# A nanobody against a tetratricopeptide repeat protein

The surface this nanobody covers is a patch of helices and a short loop, where leucines and a valine lie among acidic side chains. It belongs to tetratricopeptide repeat protein 12-like isoform X2 from Diaphorina citri.

Target sequence: MMYDFMRSVEIDAMRRFEERKARQDIADHFKANGNKAFQSGQYEAALVQYDKAIEQVRDSPVLYTNRALTLLHLQLYDPVLPDCDKALRLDEDNMKAHLYKARAMHNLGQREEAKEYIRELVEKYPTRRKLVENYTQAFEQE

Starting nanobody: DVQLQESGGGLVQAGGSLRLSCAASGSSFRIYAMGWWRQAPGKEREFVARITNSGKTFLADSVKGRFTISIDSAENTLALQMNRLKPEDTAVYYCFAIKRRFYWGQGTQVTVSS

Here is the predicted structure of the unmutated complex.
């Protein structure tokens, strides 16, 4: 009984690993297609591909920031926020997620909230001040 | 979630007009945008037009000035008015919606004869 139980646990662990790897391979395929569409300016097509990748793998910050940037290009600002928040739950130091979130807040009319978010971001990451300021200047006219 | 059904396709002579409709059924809660793609034979799907939940519209350069996208709030339907049609507008036209994910319908054929 003890040996049979341990063997069952090992078989289940191996199956879960292989299933996870298969999902990751599928997600990588969709991510690559999304990147190609994005680089061609086909943002609706890119969005479809990143959605499919996220359906397979839900714990990759880069997929959520890729989708968030795609949504920004489509000028669909509301759904940017939950994607950035998910990326930040996975990686709290993700600068792309922070900057995309601030840009979405600005475009949603939350201008003072976006300014405060940027101020706090520069305070927390002083070595990234130039990056943050350059990006903020780029979207302030939006 | 959301089901989309297109109508209004058909055969028309160059220079003519057609109006496509797309009925959305299911939950419309948090639909951020609706629009149209098209796919000509042997080509990839291409963007035609999009309208956001705030009413902002985007059109592909190839259809600007000829096509108008709108939502009929009384009928809860998306419309695409296509004027001064050209043979290169011949395609299957797909309605799409952006919610938590991308949804699209089965498509409606538009054929423009010279």
């Amino acid at each position: 009984m003890m040996y049979d139980f341990m063997r069952s646990v090992e078989i289940d662990a191996m199956r879960r690993f292989e299933e996870r790897k298969a999902r990751q391979d599928i997600a990588d395929h969709f991510k690559a297609n999304g990147n190609k569409a994005f680089q061609s300016g086909q943002y609706e097509a890119a969005l479809v591909q990143y959605d499919k990748a996220i359906e397979q793998v839900r714990d990759s910050p880069v997929l959520y920031t890729n989708r968030a940037l795609t949504l920004l290009h489509l000028q669909l600002y509301d759904p940017v926020l939950p994607d950035c928040d998910k990326a930040l739950r996975l990686d709290e130091d993700n600068m792309k997620a922070h900057l995309y979130k601030a840009r979405a807040m600005h475009n949603l009319g939350q201008r003072e909230e976006a300014k405060e978010y940027i101020r706090e971001l520069v305070e927390k990451y002083p070595t990234r001040r130039k990056l943050v300021e350059n990006y903020t200047q780029a979207f302030e006219q939006e | 979630d959301v089901q989309l059904q297109e109508s209004g396709g058909g055969l028309v002579q160059a220079g003519g007009s057609l109006r496509l409709s797309c009925a959305a059924s299911g939950s419309s809660f948090r639909i951020y945008a609706m629009g149209w793609w098209r796919q000509a034979p042997g080509k990839e799907r291409e963007f035609v037009a999009r309208i956001t939940n705030s009413g902002k519209t985007f059109l592909a350069d190839s259809v600007k000035g000829r096509f108008t996208i709108s939502i009929d709030s009384a009928e809860n339907t998306l419309a695409l008015q296509m004027n001064r049609l050209k043979p290169e507008d011949t395609a299957v036209y797909y309605c799409f919606a952006i919610k938590r994910r991308f949804y699209w319908g089965q498509g409606t054929q538009v054929t423009v004869s010279s």

All structures and outcomes here are computed predictions, not measurements. Numbering runs sequentially along each chain, without an antibody scheme. Every mutant is made from the best design so far and compared with it, and every edit is in the binder.

## 1. Y32L/F96L

Binder Tyr32 in CDR1 rests against target Asp78 and Pro79, while Phe96 in CDR3 only grazes target Glu44. Can leucines stand in for both rings?

Prediction: The mutant is expected to bind far worse, and the starting design stays. The complex cannot be modelled with confidence, so there are no new contacts to read. Either lost ring could be responsible.

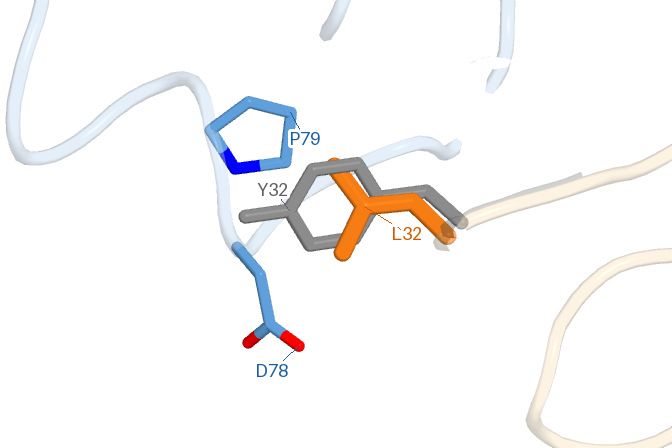
Y32L near target Asp78 and Pro79, with the old side chain gray, the new one orange and target residues blue. Throughout, dashed lines are the polar contacts of just the one model drawn; some don't hold up in repeat predictions, and the text doesn't count them.

## 2. T52N/F102L

Binder Thr52 in CDR2 brushes target Leu76. Phe102 in CDR3 lies against target Glu44 and Val48, and its backbone hydrogen-bonds to Asp51. What do an amide and a smaller hydrophobe bring?

Prediction: The modelled interaction gets much stronger, and both edits are carried forward. Asn52 hydrogen-bonds to the backbone of target Leu74 and Gln75 and touches Leu76. Leu102 settles against target Leu47, Val48 and Asp51. Better hydrogen bonding and a closer nonpolar fit are both plausible, but their shares cannot be separated.

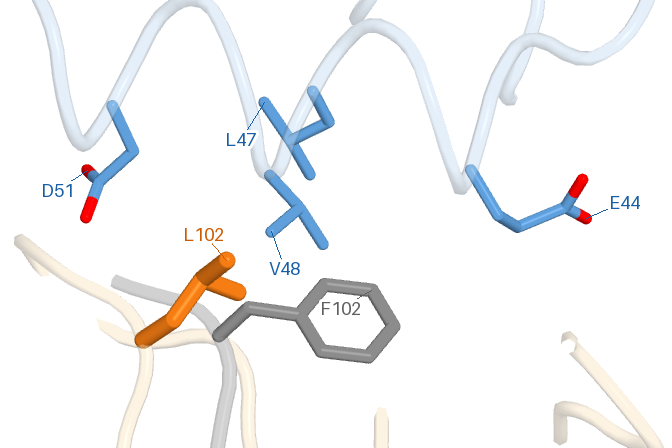
F102L with target Glu44, Leu47, Val48 and Asp51.

## 3. Y32R

Binder Tyr32 lies against Pro79 and the acidic Asp78 of the target. How does a positive charge fare here?

Prediction: This edit is expected to hurt badly and is dropped. Arg32 makes only glancing contact with target Leu76 and Pro79, and no salt bridge to Asp78 appears. A flexible chain probably covers the proline less well than a flat ring.

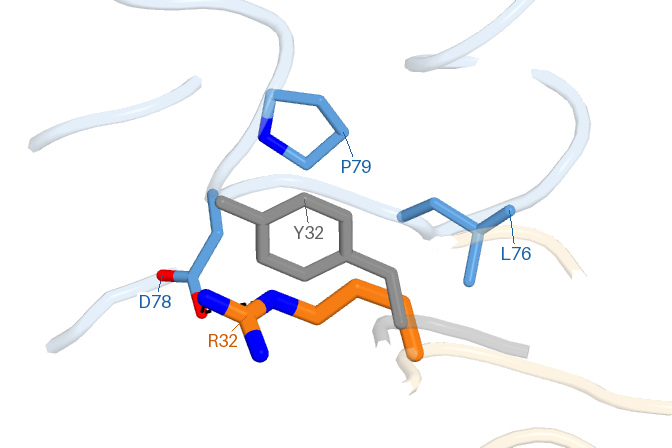
Y32R with target Leu76, Asp78 and Pro79.

## 4. Y32F/R50I

Besides Tyr32, this mutant changes Arg50 in CDR2, which forms a salt bridge with target Glu44, touches Leu74 and hydrogen-bonds to its backbone. What happens when both positions become nonpolar?

Prediction: Predicted binding is far worse, with no reliable placement on the target, so the pair is discarded. Losing the arginine's charge and hydrogen bond seems a bigger change than losing a hydroxyl, though neither edit is tested alone here.

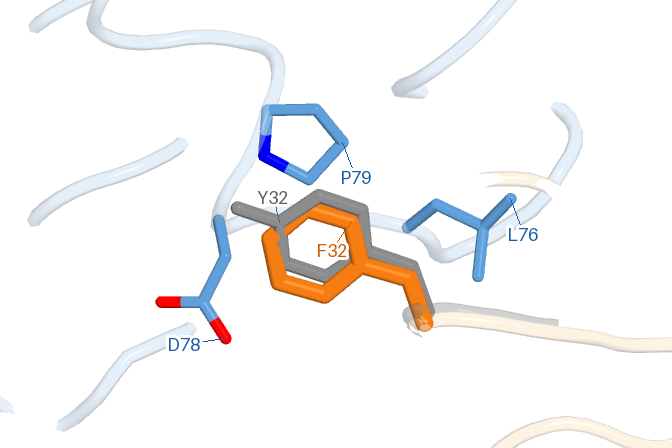
Y32F laid onto the earlier design's pose, with target Leu76, Asp78 and Pro79.

## 5. R50P

Binder Arg50 links target Glu44 and Leu74. Is a compact, rigid proline a workable substitute?

Prediction: The modelled interaction weakens greatly, no trustworthy complex emerges, and Arg50 stays. Proline can supply neither polar interaction, and it may also distort the binder's backbone.

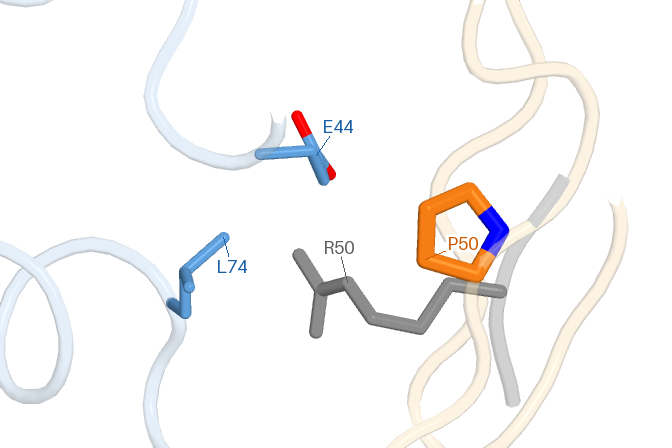
R50P laid onto the earlier design's pose, with target Glu44 and Leu74.

## 6. Y32W/F58Y

Binder Tyr32 covers target Asp78 and Pro79, and Phe58 in CDR2 now only skims target Glu44, Leu74 and Gln75. What comes of enlarging both aromatics?

Prediction: The mutant is predicted to bind worse and is set aside. Trp32 keeps the tyrosine's partners and Tyr58 hydrogen-bonds to target Gln75, while binder Lys56 loses its close packing with that glutamine. The contacts do not clearly explain the decline.

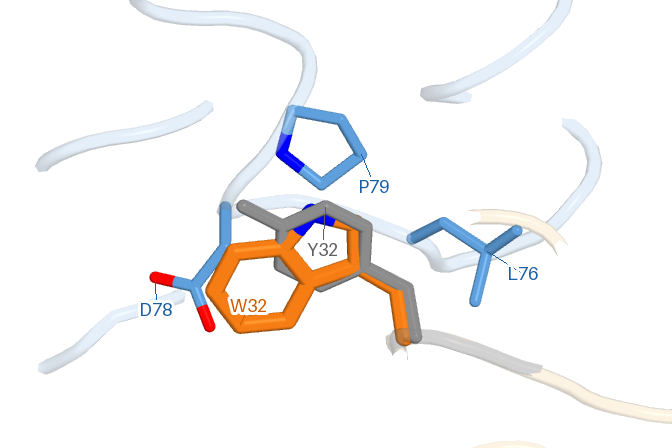
Y32W with target Leu76, Asp78 and Pro79.

## 7. N52T/L102T

Binder Asn52 bonds to the backbone of the target loop, and Leu102 sits against target Leu47, Val48 and Asp51. How does threonine serve at both sites?

Prediction: A much weaker modelled interaction rules this pair out. Thr52 loses the backbone bonds. Thr102 hydrogen-bonds to target Asp51 but gives up the contacts with Leu47 and Val48. The new polar contacts apparently cannot repay the combined losses.

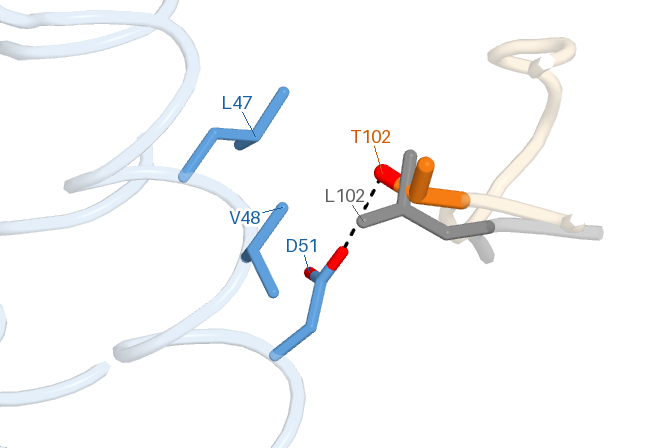
L102T with target Leu47, Val48 and Asp51.

## 8. N53L

Binder Asn53 in CDR2 has just a light contact with target Asp78. Does its polarity matter?

Prediction: Leucine is expected to hurt, so Asn53 remains. Leu53 finds no lasting partner on the target. An amide that can donate a hydrogen bond probably suits the nearby carboxylate better.

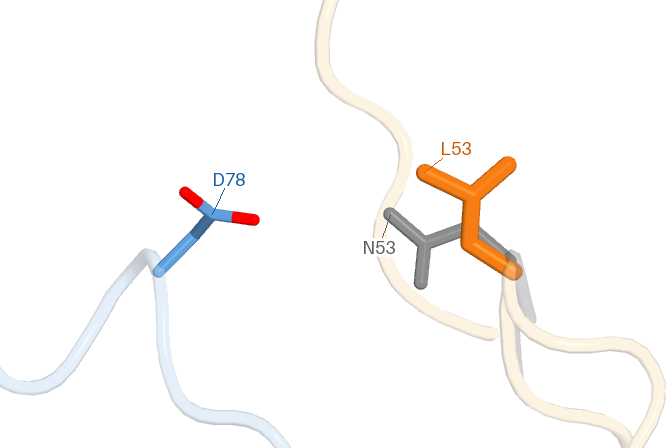
N53L with target Asp78.

## 9. R50W/K56T

Binder Arg50 engages target Glu44 and Leu74, while Lys56 in CDR2 leans on target Gln75 and hydrogen-bonds to it. What if both become neutral?

Prediction: The mutant is predicted to bind far worse and is not kept. Its position on the target is uncertain. Removing positive charges opposite an acidic patch is a plausible cause, but tryptophan's bulk could also contribute.

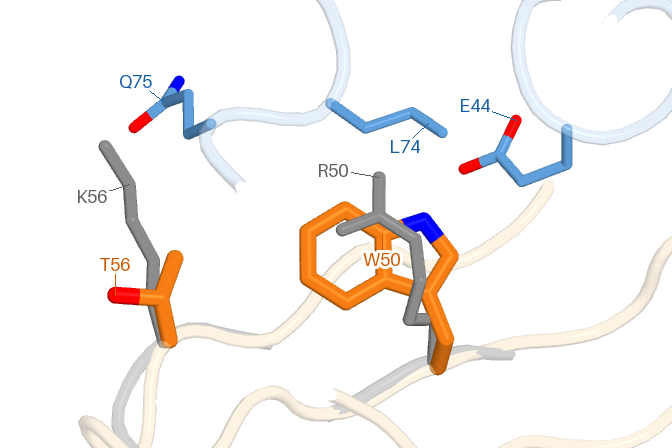
R50W/K56T laid onto the earlier design's pose, with target Glu44, Leu74 and Gln75.

## 10. K56V

Binder Lys56 reaches target Gln75 with a long chain and a charged tip. What does a short, branched hydrophobe do there?

Prediction: The modelled interaction gets much weaker, and lysine is retained. Val56 has no consistent target contact, and farther away binder Ile98 loses its hold on target Leu47 and Leu76. The lysine's reach and hydrogen bond may help seat the whole binder.

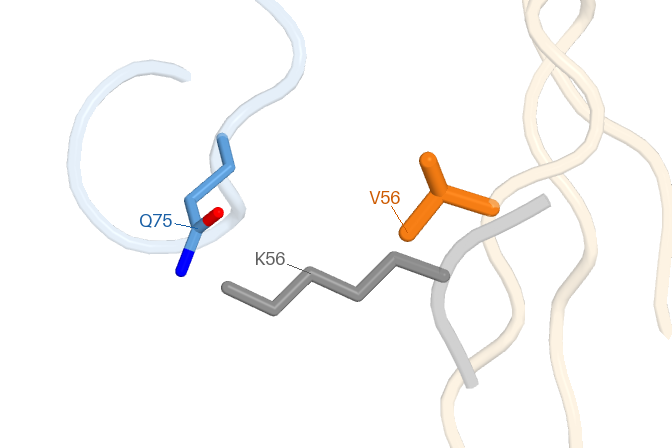
K56V with target Gln75.

## 11. K56I/F58K

Binder Lys56 bonds to target Gln75, and Phe58 skims Glu44, Leu74 and Gln75. Can the lysine move two positions along, with isoleucine in its place?

Prediction: The exchange is expected to hurt greatly and is dropped. Ile56 makes no steady contact, Lys58 only brushes target Glu44, and binder Asn52 loses its bond to the Leu74 backbone. This suggests that the placement of the lysine matters, beyond overall charge.

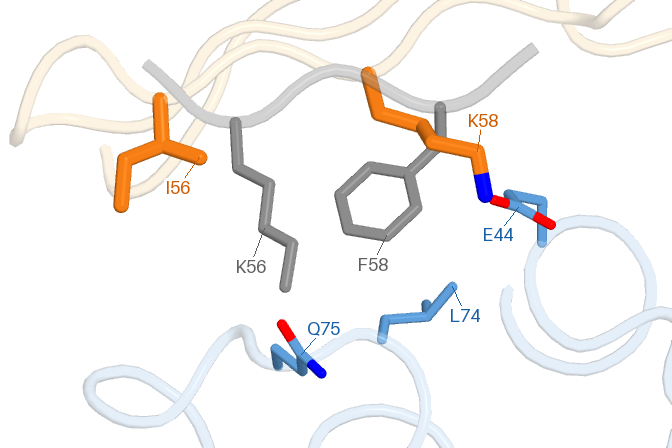
K56I/F58K with target Glu44, Leu74 and Gln75.

## 12. F29G

Binder Phe29 in CDR1 has no regular contact with the target. What follows from removing its side chain?

Prediction: The mutant is predicted to bind worse, so Phe29 stays. Gly29 has no steady partner either, although binder Arg30 gains a salt bridge with target Asp78. The contacts do not account for the loss; perhaps the ring supports the shape of CDR1.

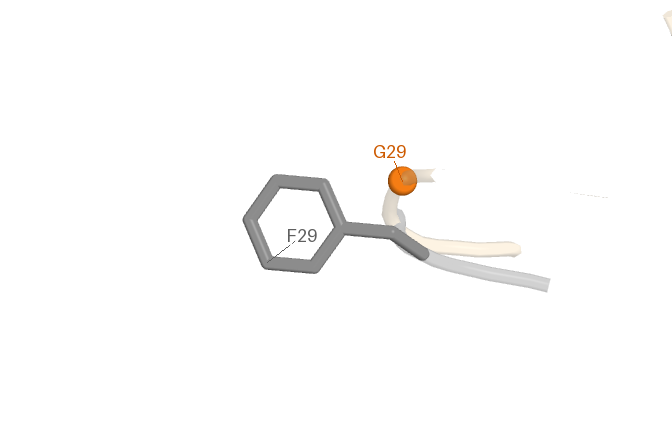
F29G, with no target residue close enough to be drawn.

## 13. Y32F/R100N

Binder Tyr32 rests on target Asp78 and Pro79, and Arg100 in CDR3 grazes target Arg67. What is the effect of removing a hydroxyl and a charge?

Prediction: Together the edits are expected to help, and this becomes the best design so far. Phe32 keeps the ring's contacts, and Asn100 still only grazes target Arg67. Binder Asn53 gains a hydrogen bond to target Asp78, and the Leu102 backbone gains one to Asp51. Relief of repulsion between the arginines is plausible, though neither edit is isolated. Phe32 is evidently tolerated, which points to R50I as the problem in mutant 4.

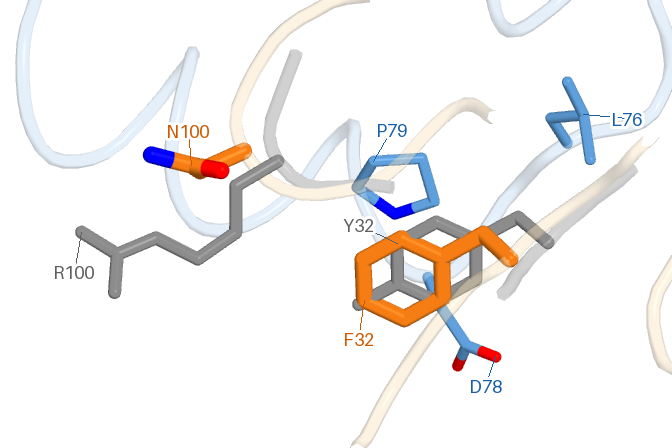
Y32F/R100N with target Leu76, Asp78 and Pro79.

## 14. I98F

Binder Ile98 in CDR3 touches target Leu47 and Leu76. How does a larger, aromatic side chain fit?

Prediction: The modelled interaction gets stronger, and Phe98 is carried forward. The ring keeps target Leu47 and trades Leu76 for Arg67, Leu71 and Pro79. The backbone of binder Asn100 also bonds to target Arg67. Phenylalanine probably fills this largely nonpolar space more completely.

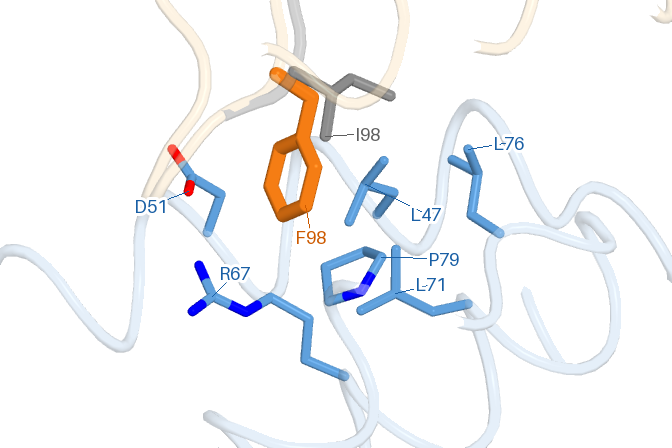
I98F with target Leu47, Asp51, Arg67, Leu71, Leu76 and Pro79.

## 15. R50Y

Binder Arg50 still pairs with target Glu44 and bonds to the Leu74 backbone. Can tyrosine, a neutral hydrogen-bond donor, do the job?

Prediction: This mutant is predicted to bind far worse and is discarded. Tyr50 preserves the backbone bond and touches target Leu74 and Leu76, but the salt bridge is gone and binder Asn52 loses contact with Leu76. The charge pair looks like the main missing piece.

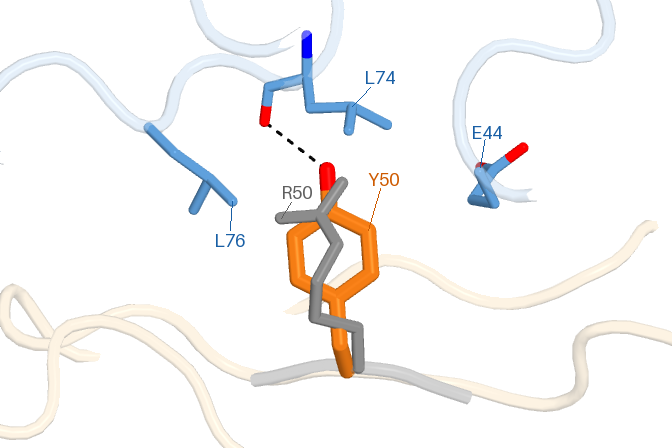
R50Y with target Glu44, Leu74 and Leu76.

## 16. R50L

Binder Arg50 also lies against the side chain of target Leu74. What does a leucine make of that neighbour?

Prediction: Expected binding falls sharply, and arginine is kept. Leu50 merely brushes target Leu76, and a new contact between binder Phe58 and target Leu74 does not compensate. Every replacement tried here lacks the positive charge that Glu44 appears to need.

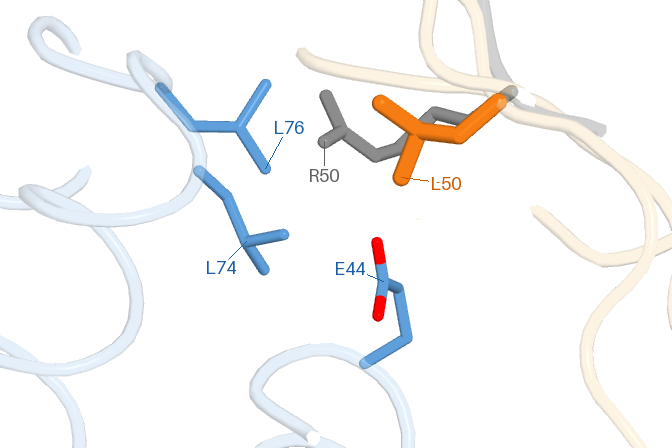
R50L with target Glu44, Leu74 and Leu76.

## 17. N52R/N100S

Binder Asn52 now bonds to the backbone of target Gln75 and touches Leu76, while Asn100 bonds through its own backbone to target Arg67. How do other polar residues compare?

Prediction: The pair is expected to hurt and is not adopted. Arg52 and Ser100 keep the same interactions, so the contacts leave the decline unexplained.

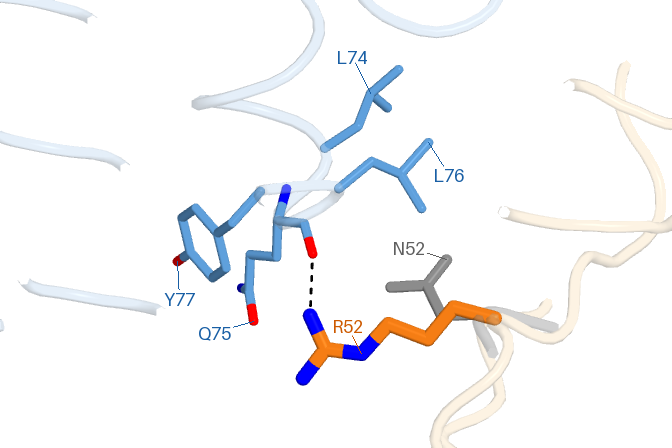
N52R with target Leu74, Gln75, Leu76 and Tyr77.

## 18. N100Y/L102N

Binder Asn100 bonds to target Arg67, and Leu102 contacts target Leu47, Val48 and Asp51. What happens with a ring at the first site and an amide at the second?

Prediction: The modelled interaction becomes far weaker, and both edits are dropped. Tyr100 adds contacts with target Pro79 and Pro82, but Asn102 keeps only the backbone bond to Asp51. Binder Asn53 and Phe98 also lose their contacts with target Asp78 and Arg67, respectively. As in mutant 7, a polar residue at 102 may be costly, though it is never tested alone.

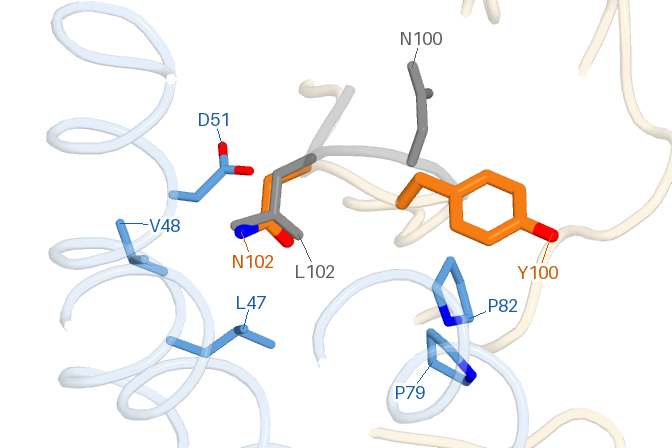
N100Y/L102N with target Leu47, Val48, Asp51, Pro79 and Pro82.

## What this target wants

The overall best design is mutant 14, carrying Y32F/T52N/I98F/R100N/F102L. It is predicted to bind far better than the start, with a confidently modelled interface.

Final nanobody: DVQLQESGGGLVQAGGSLRLSCAASGSSFRIFAMGWWRQAPGKEREFVARINNSGKTFLADSVKGRFTISIDSAENTLALQMNRLKPEDTAVYYCFAFKNRLYWGQGTQVTVSS

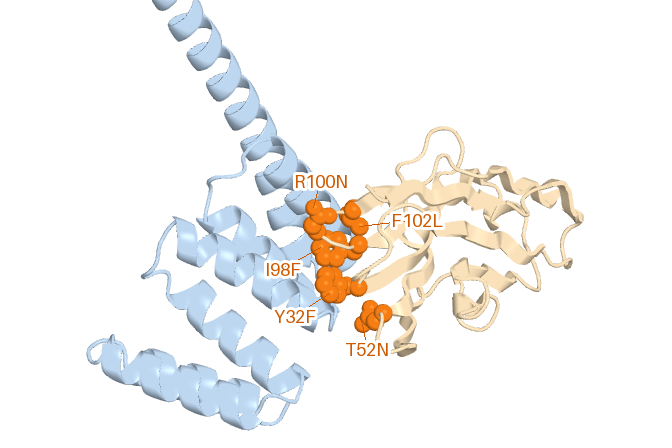
The final complex, with the target pale blue, the binder pale orange and side chains that differ from the start as orange spheres.

The predictions favor long, positively charged side chains at two CDR2 positions: Arg50 for target Glu44 and the Leu74 backbone, and Lys56 for target Gln75. Beside them, asparagines at binder positions 52 and 53 bond to the target's Gln75 backbone and to Asp78.

The nonpolar surface is best met by binder Phe98 among target Leu47, Leu71 and Pro79, Leu102 against Leu47 and Val48, and a phenylalanine or tyrosine at 32 over Pro79. Neutral Asn100 sits well beside target Arg67, although its benefit is seen only alongside another edit. Binder Ala33, Trp37, Phe47, Trp104 and the Arg101 salt bridge to target Glu55 also contribute contacts but are never varied.

The predictions argue against neutral replacements for Arg50, branched hydrophobes at 56, arginine at 32, leucine at 53, glycine at 29 and probably small polar residues at 102. They also show that a new hydrogen bond or salt bridge need not improve a design when something else is given up for it.